User: The target is a NucA/NucB deoxyribonuclease domain-containing protein from Streptomyces, possibly just one domain of it: MRLPGFAPTFSLSHTDPKVNESATHIADAQRAITGHPGASTPLHRITDERTISKHRSAMCGRSHAPSGKDCDEYPFAATKEGGNPRRGSIRVISAGDNRTADALLGSCYKSQRVLNSDAYYVHIK

The starting binder is a nanobody: QVKLEESGGGLVQAGRSLRLSCAASEHISGFYFMGWFRQAPGKERESVAVIIIPNDSPSYADSVKGRFTISRDNAKKTLYLQMNSLKPEDTAVYYCAARGVGKDGYDSWGQGTQVTVSS

Modelled complex:
């Protein structure tokens, strides 16, 4: 049994217009994917760039989203749970939304000291 | 080997419409992504519209949003691009492309069809 409050939580709001598309995608993915990764079970950060690149290649890859758009992945490529098409979700969203959400995640990693292999949760409010 | 063949290009007056077709040699539901790209003379090829096949999720470049619609007919193994309210800036060679499951990018491309929009 994991004790509450020992694993950090990254939060986004689906009503925040800066990250609405990212938040909506994550919420949809958490509902649809078996095991509800990030919600019912934690994600685990990885920092090895080679592994992250392999995760991206298996999911969004070189999809060449239209101008102003990015291909978004959940679970994130920088997690142990990422990079699995059978247990993951992709969605094309605006690049500005994606960049803002990515910056907030990075800030969360720093402020909550989420290091390589550390567990964390993702909450959409 | 997957073959993609575009058709429906031509010369058209500004404000008019064209519908491009992309006939695939294999069933479309076996792809991960499909999309339409275009290349104008002297410019780099750009993504115009893409669709994530498993979730039927289309996305468009801002320059064509509201005017172009990507769609498909699985029974005919055909991807479409409906292009409304055409502008001279839409003049380009249009390519159909597909990304197979297990690939990290678009691995199948058509030969292209010319679209020319006159003012």
């Amino acid at each position: 049994m994991r004790l509450p409050g020992f694993a950090p939580t990254f939060s986004l709001s689906h009503t925040d217009p800066k990250v609405n598309e990212s938040a909506t995608h994550i919420a949809d993915a958490q509902r649809a994917i078996t095991g509800h990764p990030g919600a019912s079970t934690p994600l685990h950060r990885i920092t090895d760039e080679r592994t992250i690149s392999k995760h991206r290649s298996a999911m969004c890859g070189r999809s060449h989203a239209p101008s102003g758009k990015d291909c978004d992945e959940y679970p994130f490529a920088a997690t142990k749970e990422g990079g699995n098409p059978r247990r993951g979700s992709i969605r094309v969203i605006s690049a500005g939304d994606n960049r803002t959400a990515d910056a907030l995640l990075g800030s969360c990693y720093k402020s909550q000291r989420v290091l390589n292999s550390d567990a964390y949760y993702v909450h959409i409010k | 080997q997957v073959k993609l063949e575009e058709s429906g290009g031509g010369l058209v007056q500004a404000g008019r419409s064209l519908r491009l077709s992309c006939a695939a040699s294999e069933h479309i539901s076996g792809f991960y992504f499909m999309g339409w790209f275009r290349q104008a003379p002297g410019k780099e090829r750009e993504s115009v519209a893409v669709i994530i096949i498993p979730n039927d999720s289309p996305s468009y470049a801002d320059s064509v949003k509201g005017r172009f619609t990507i769609s498909r007919d699985n029974a005919k193994k055909t991807l479409y691009l409906q292009m409304n309210s055409l502008k001279p800036e839409d003049t380009a060679v249009y390519y159909c492309a597909a990304r197979g499951v297990g690939k990290d990018g678009y691995d199948s491309w058509g030969q292209g069809t010319q679209v020319t929009v006159s003012s």

Where do they meet?

Reply: The site spans the target's helical S57 to M59, loop residues C60 to P66 and P85, and strand residues K69 and S89 to V92. Numbering runs sequentially along each chain, without an antibody scheme. Every structure and binding outcome here is computed rather than measured.

User: The binder's F33, in CDR1, rests against target S63 and I90. Suppose F33M is introduced. What happens to binding?

Reply: It is predicted to improve, so this design becomes the baseline. M33 keeps both contacts, and binder V50 gains one with target V92. A flexible methionine may let the surfaces settle together better than a rigid ring does.

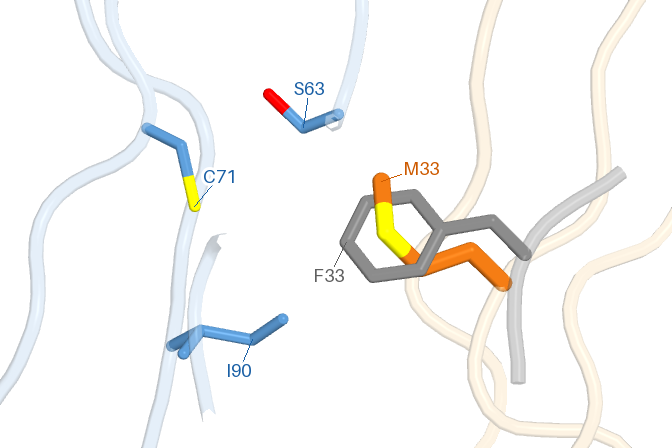
F33M, with the old side chain gray, the new one orange, and target S63, C71 and I90 blue. These views use one predicted model apiece and draw its polar contacts as dashes; a bond that most other predictions lack is treated as absent in the text.

User: Binder S59, in CDR2, sits against target V92. Does the S59D design hold on more tightly?

Reply: Seemingly not; its predicted grip loosens sharply, and the baseline stays. No reliable bound arrangement emerges. Burying a charge beside a hydrophobic valine is plausibly costly.

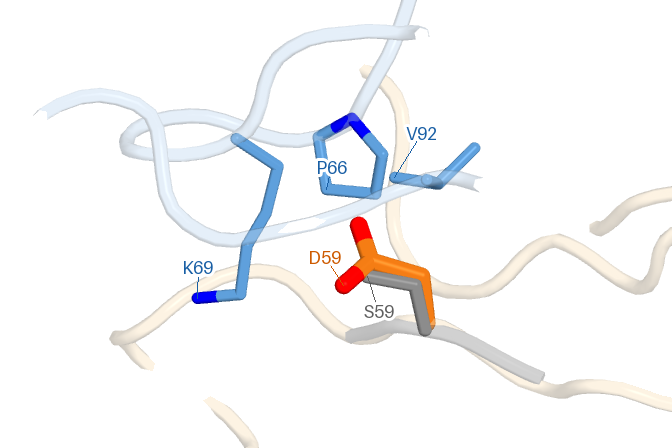
S59D laid onto the earlier design's pose, with target P66, K69 and V92.

User: Binder I52, also in CDR2, touches target I90. Pick the word for binding with I52F: stronger or weaker?

Reply: Weaker by far in the prediction, so the swap is dropped. The binder cannot be placed with confidence, perhaps because the ring needs more room than the target strand leaves.

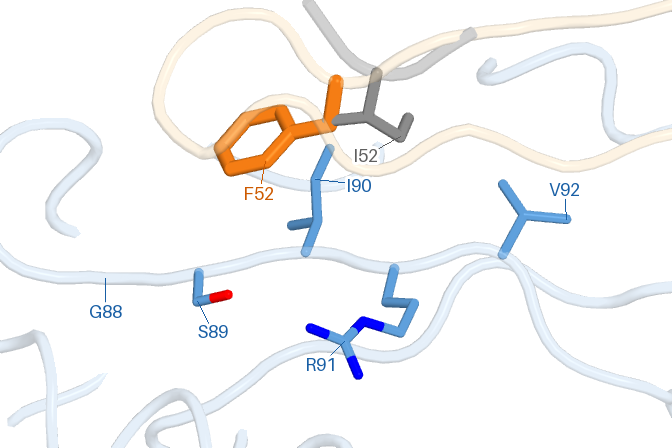
I52F beside target G88 through V92.

User: In CDR3, binder R99 hydrogen-bonds to the backbone of target S57, M59 and C60. What would R99W do?

Reply: Binding is expected to weaken greatly, so R99 stays. There is no trustworthy pose to inspect, but tryptophan probably cannot replace arginine's ability to donate hydrogen bonds in several directions.

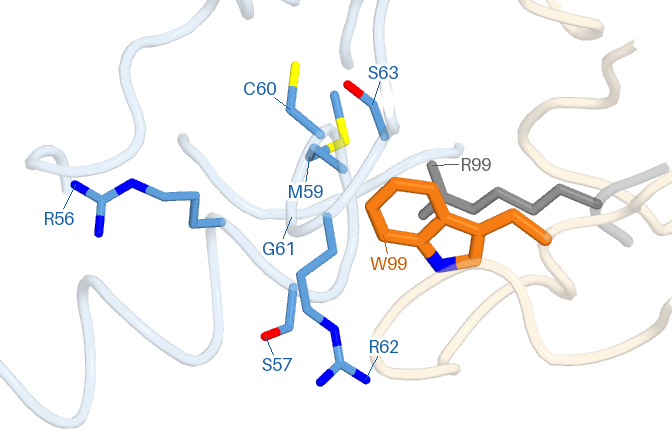
R99W with target R56, S57 and M59 through S63.

User: In the baseline, the binder's CDR3 residue Y106 lies against target H64. Does Y106F tighten the hold?

Reply: Apparently not; the modelled hold loosens, and tyrosine stays. F106 only grazes target S63, and binder V50 loses its contact with target V92. The swap removes just a hydroxyl, which may help position the ring.

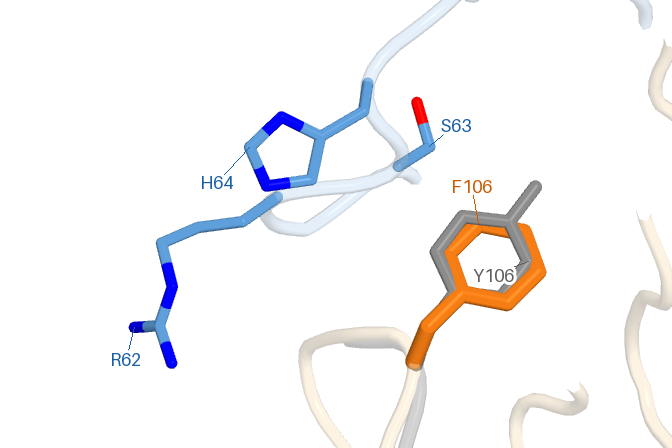
Y106F with target R62, S63 and H64.

User: Back at binder I52, which contacts target I90, is binding stronger or weaker with I52V?

Reply: Stronger, by prediction, making F33M/I52V the baseline. V52 still meets I90 despite being a carbon smaller. The contacts don't explain the gain, though alongside the phenylalanine result it suggests a tight space suited to a compact hydrophobic residue.

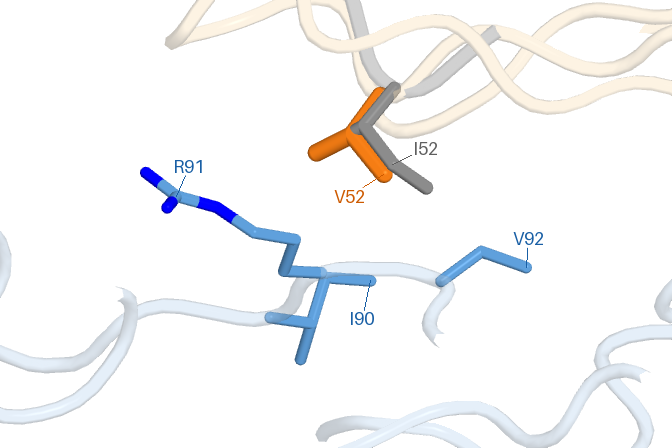
I52V beside target I90, R91 and V92.

User: Suppose Y106L replaces the binder ring that leans on target H64. What follows?

Reply: Predicted binding falls steeply, and the swap is discarded. L106 finds no lasting contact and the binder shifts. Its Y32 leaves target M59, its M33 leaves target I90, and its Y60 loses a backbone hydrogen bond to target K69. A branched leucine apparently cannot brace the interface as the flat tyrosine does.

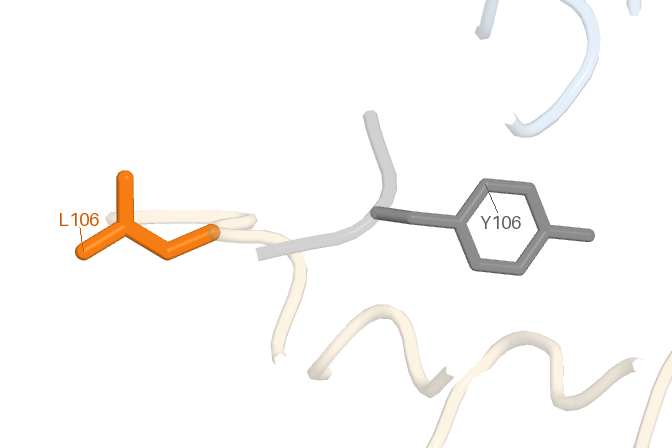
Y106L with the old binder laid onto the new pose, and no target residue near enough to draw.

User: R99Q changes the binder arginine that bonds to the backbone of target S57, M59 and C60. Does this design grip more tightly?

Reply: Seemingly not; the computed grip is far looser, so the baseline stands. Q99 merely brushes target M59, C60 and S63. Binder D104 also trades its backbone-to-backbone hydrogen bond with target R62 for another bond to that backbone. Glutamine can donate hydrogen bonds, but is probably too short here, and it lacks the positive charge that suits backbone carbonyls.

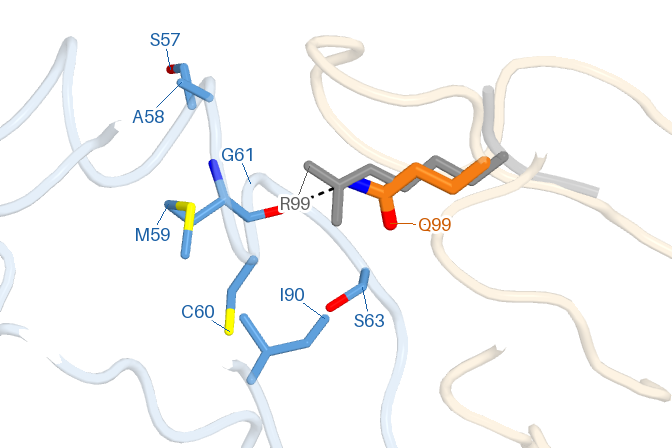
R99Q with target S57 through G61, S63 and I90.

User: Binder S59 contacts target V92. Which word fits S59W, stronger or weaker?

Reply: Much weaker, as modelled, so serine remains. The prediction settles on no convincing placement. This swap adds no charge, so bulk is the likelier problem, and size may count against aspartate too.

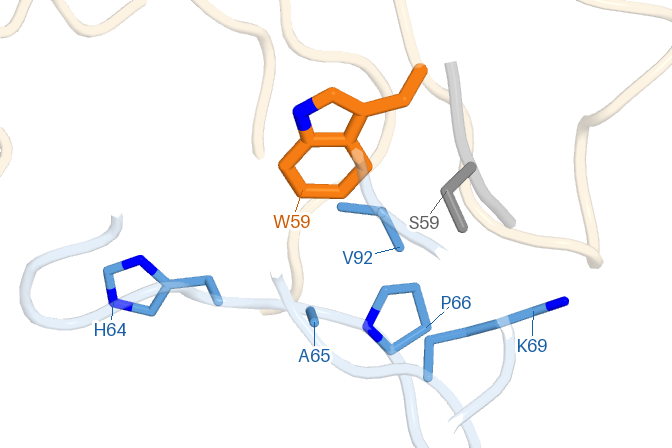
S59W with target H64, A65, P66, K69 and V92.

User: Binder D104, in CDR3, rests on target S57 and makes both a salt bridge and a backbone-to-backbone hydrogen bond with target R62. What happens with D104E?

Reply: Probably little change in predicted binding, and the baseline is kept. E104 retains the S57 contact and the backbone bond. The salt bridge goes, as does binder R99's bond to target S57, which suggests that neither is essential.

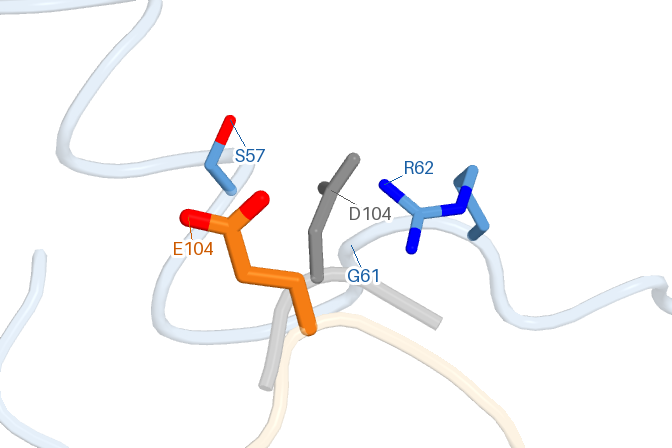
D104E with target S57, G61 and R62.

User: The binder's own S57, in CDR2, only skims target R91. Does S57Y give a firmer hold?

Reply: Seemingly not; the predicted hold stays similar, and the swap is not carried forward. Y57 does lie against R91, but the added contact may only repay the cost of immobilizing these side chains and displacing their water.

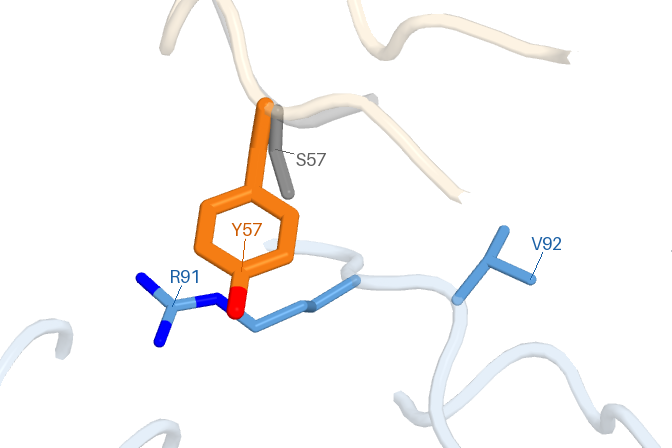
Binder swap S57Y beside target R91 and V92.

User: Y106S puts a small polar residue where the binder's tyrosine meets target H64. Stronger or weaker?

Reply: Far weaker, according to the prediction, so Y106 stays. How this design would sit is uncertain. Serine offers a hydroxyl without the ring and phenylalanine the ring without a hydroxyl, so the position seems to need both.

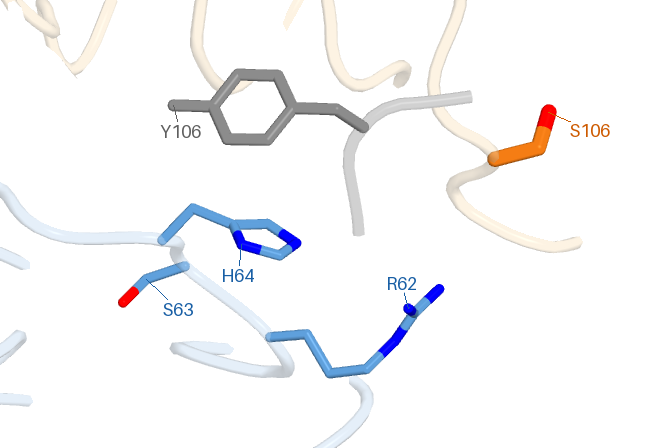
Y106S laid onto the earlier design's pose, with target R62, S63 and H64.

User: Suppose R99W goes into the F33M/I52V baseline, where the arginine still bonds to the backbone of target S57, M59 and C60. How does binding respond?

Reply: It is again predicted to weaken greatly, leaving the baseline unchanged. This time W99 lies along target C60, G61, R62 and S63, but makes none of those hydrogen bonds. Covering the loop appears to be a poor substitute for bonding to its backbone.

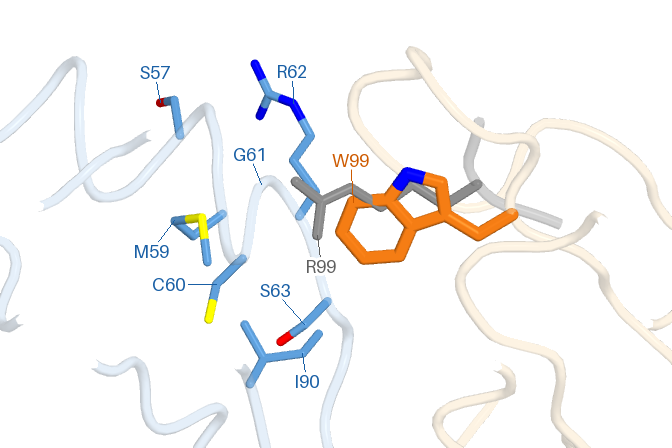
R99W with target S57, M59 through S63, and I90.

User: Binder D104 touches target S57 and pairs with target R62 through both charge and backbone. Does D104Q hold on more tightly?

Reply: Apparently not; the computed grip is about the same, and D104 stays. Like glutamate, Q104 keeps the S57 contact and backbone bond, while the salt bridge and binder R99's bond to target S57 disappear. Since neutral and acidic residues fare alike, the backbone probably matters more here than the charge.

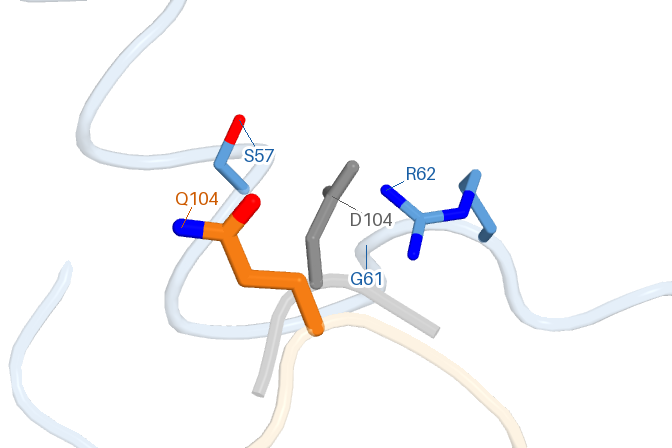
D104Q with target S57, G61 and R62.

User: S59M puts a flexible hydrophobic side chain where the binder's serine meets target V92. Is binding stronger or weaker?

Reply: Weaker, by a wide predicted margin, so the swap is set aside. No dependable pose emerges. Methionine ought to suit a valine neighbor chemically, yet it fares like aspartate and tryptophan, pointing to lack of room as the shared cause.

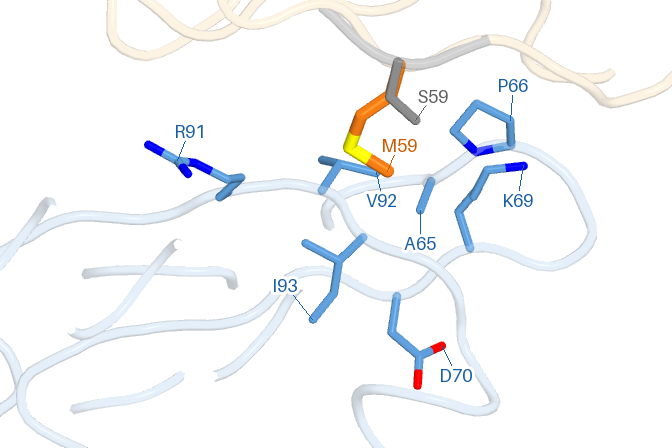
S59M laid onto the earlier design's pose, with target A65, P66, K69, D70 and R91 through I93.

User: Which design comes out best overall?

Reply: F33M/I52V, which has a confidently modelled interface and is predicted to bind far better than the start: QVKLEESGGGLVQAGRSLRLSCAASEHISGFYMMGWFRQAPGKERESVAVIVIPNDSPSYADSVKGRFTISRDNAKKTLYLQMNSLKPEDTAVYYCAARGVGKDGYDSWGQGTQVTVSS

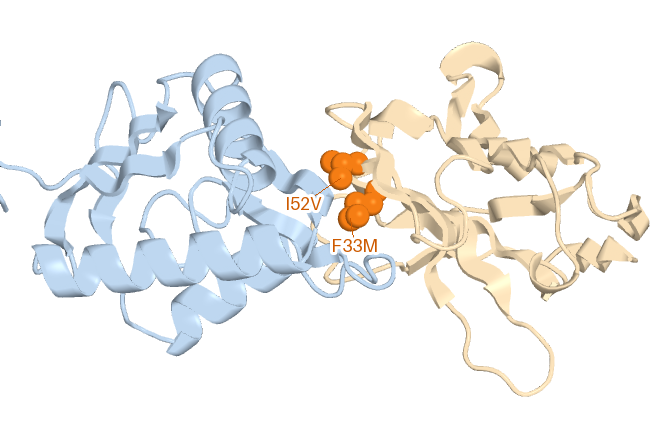
The whole final complex, with the target pale blue, the binder pale orange, and binder side chains M33 and V52 as orange spheres.

User: What does this target want from a binder?

Reply: The predictions favor arginine at binder position 99 to hydrogen-bond with the target backbone around M59 and C60, tyrosine at 106 against target H64, and a small serine at 59 beside target V92. Around target I90 they favor modest hydrophobic side chains, with methionine at 33 and valine at 52.

Other modelled contacts are untested by swaps. Binder Y32 and N55 engage target I90, binder F37, S47 and V50 cover target H64 and P66, and binder Y60 and D62 bond with target K69. Binder position 104 tolerates glutamate or glutamine, and 57 tolerates tyrosine, without a clear gain.

The predictions argue against enlarging binder residues 52 or 59, trading R99's hydrogen bonds for a shorter or aromatic side chain, and stripping Y106 of either its ring or its hydroxyl.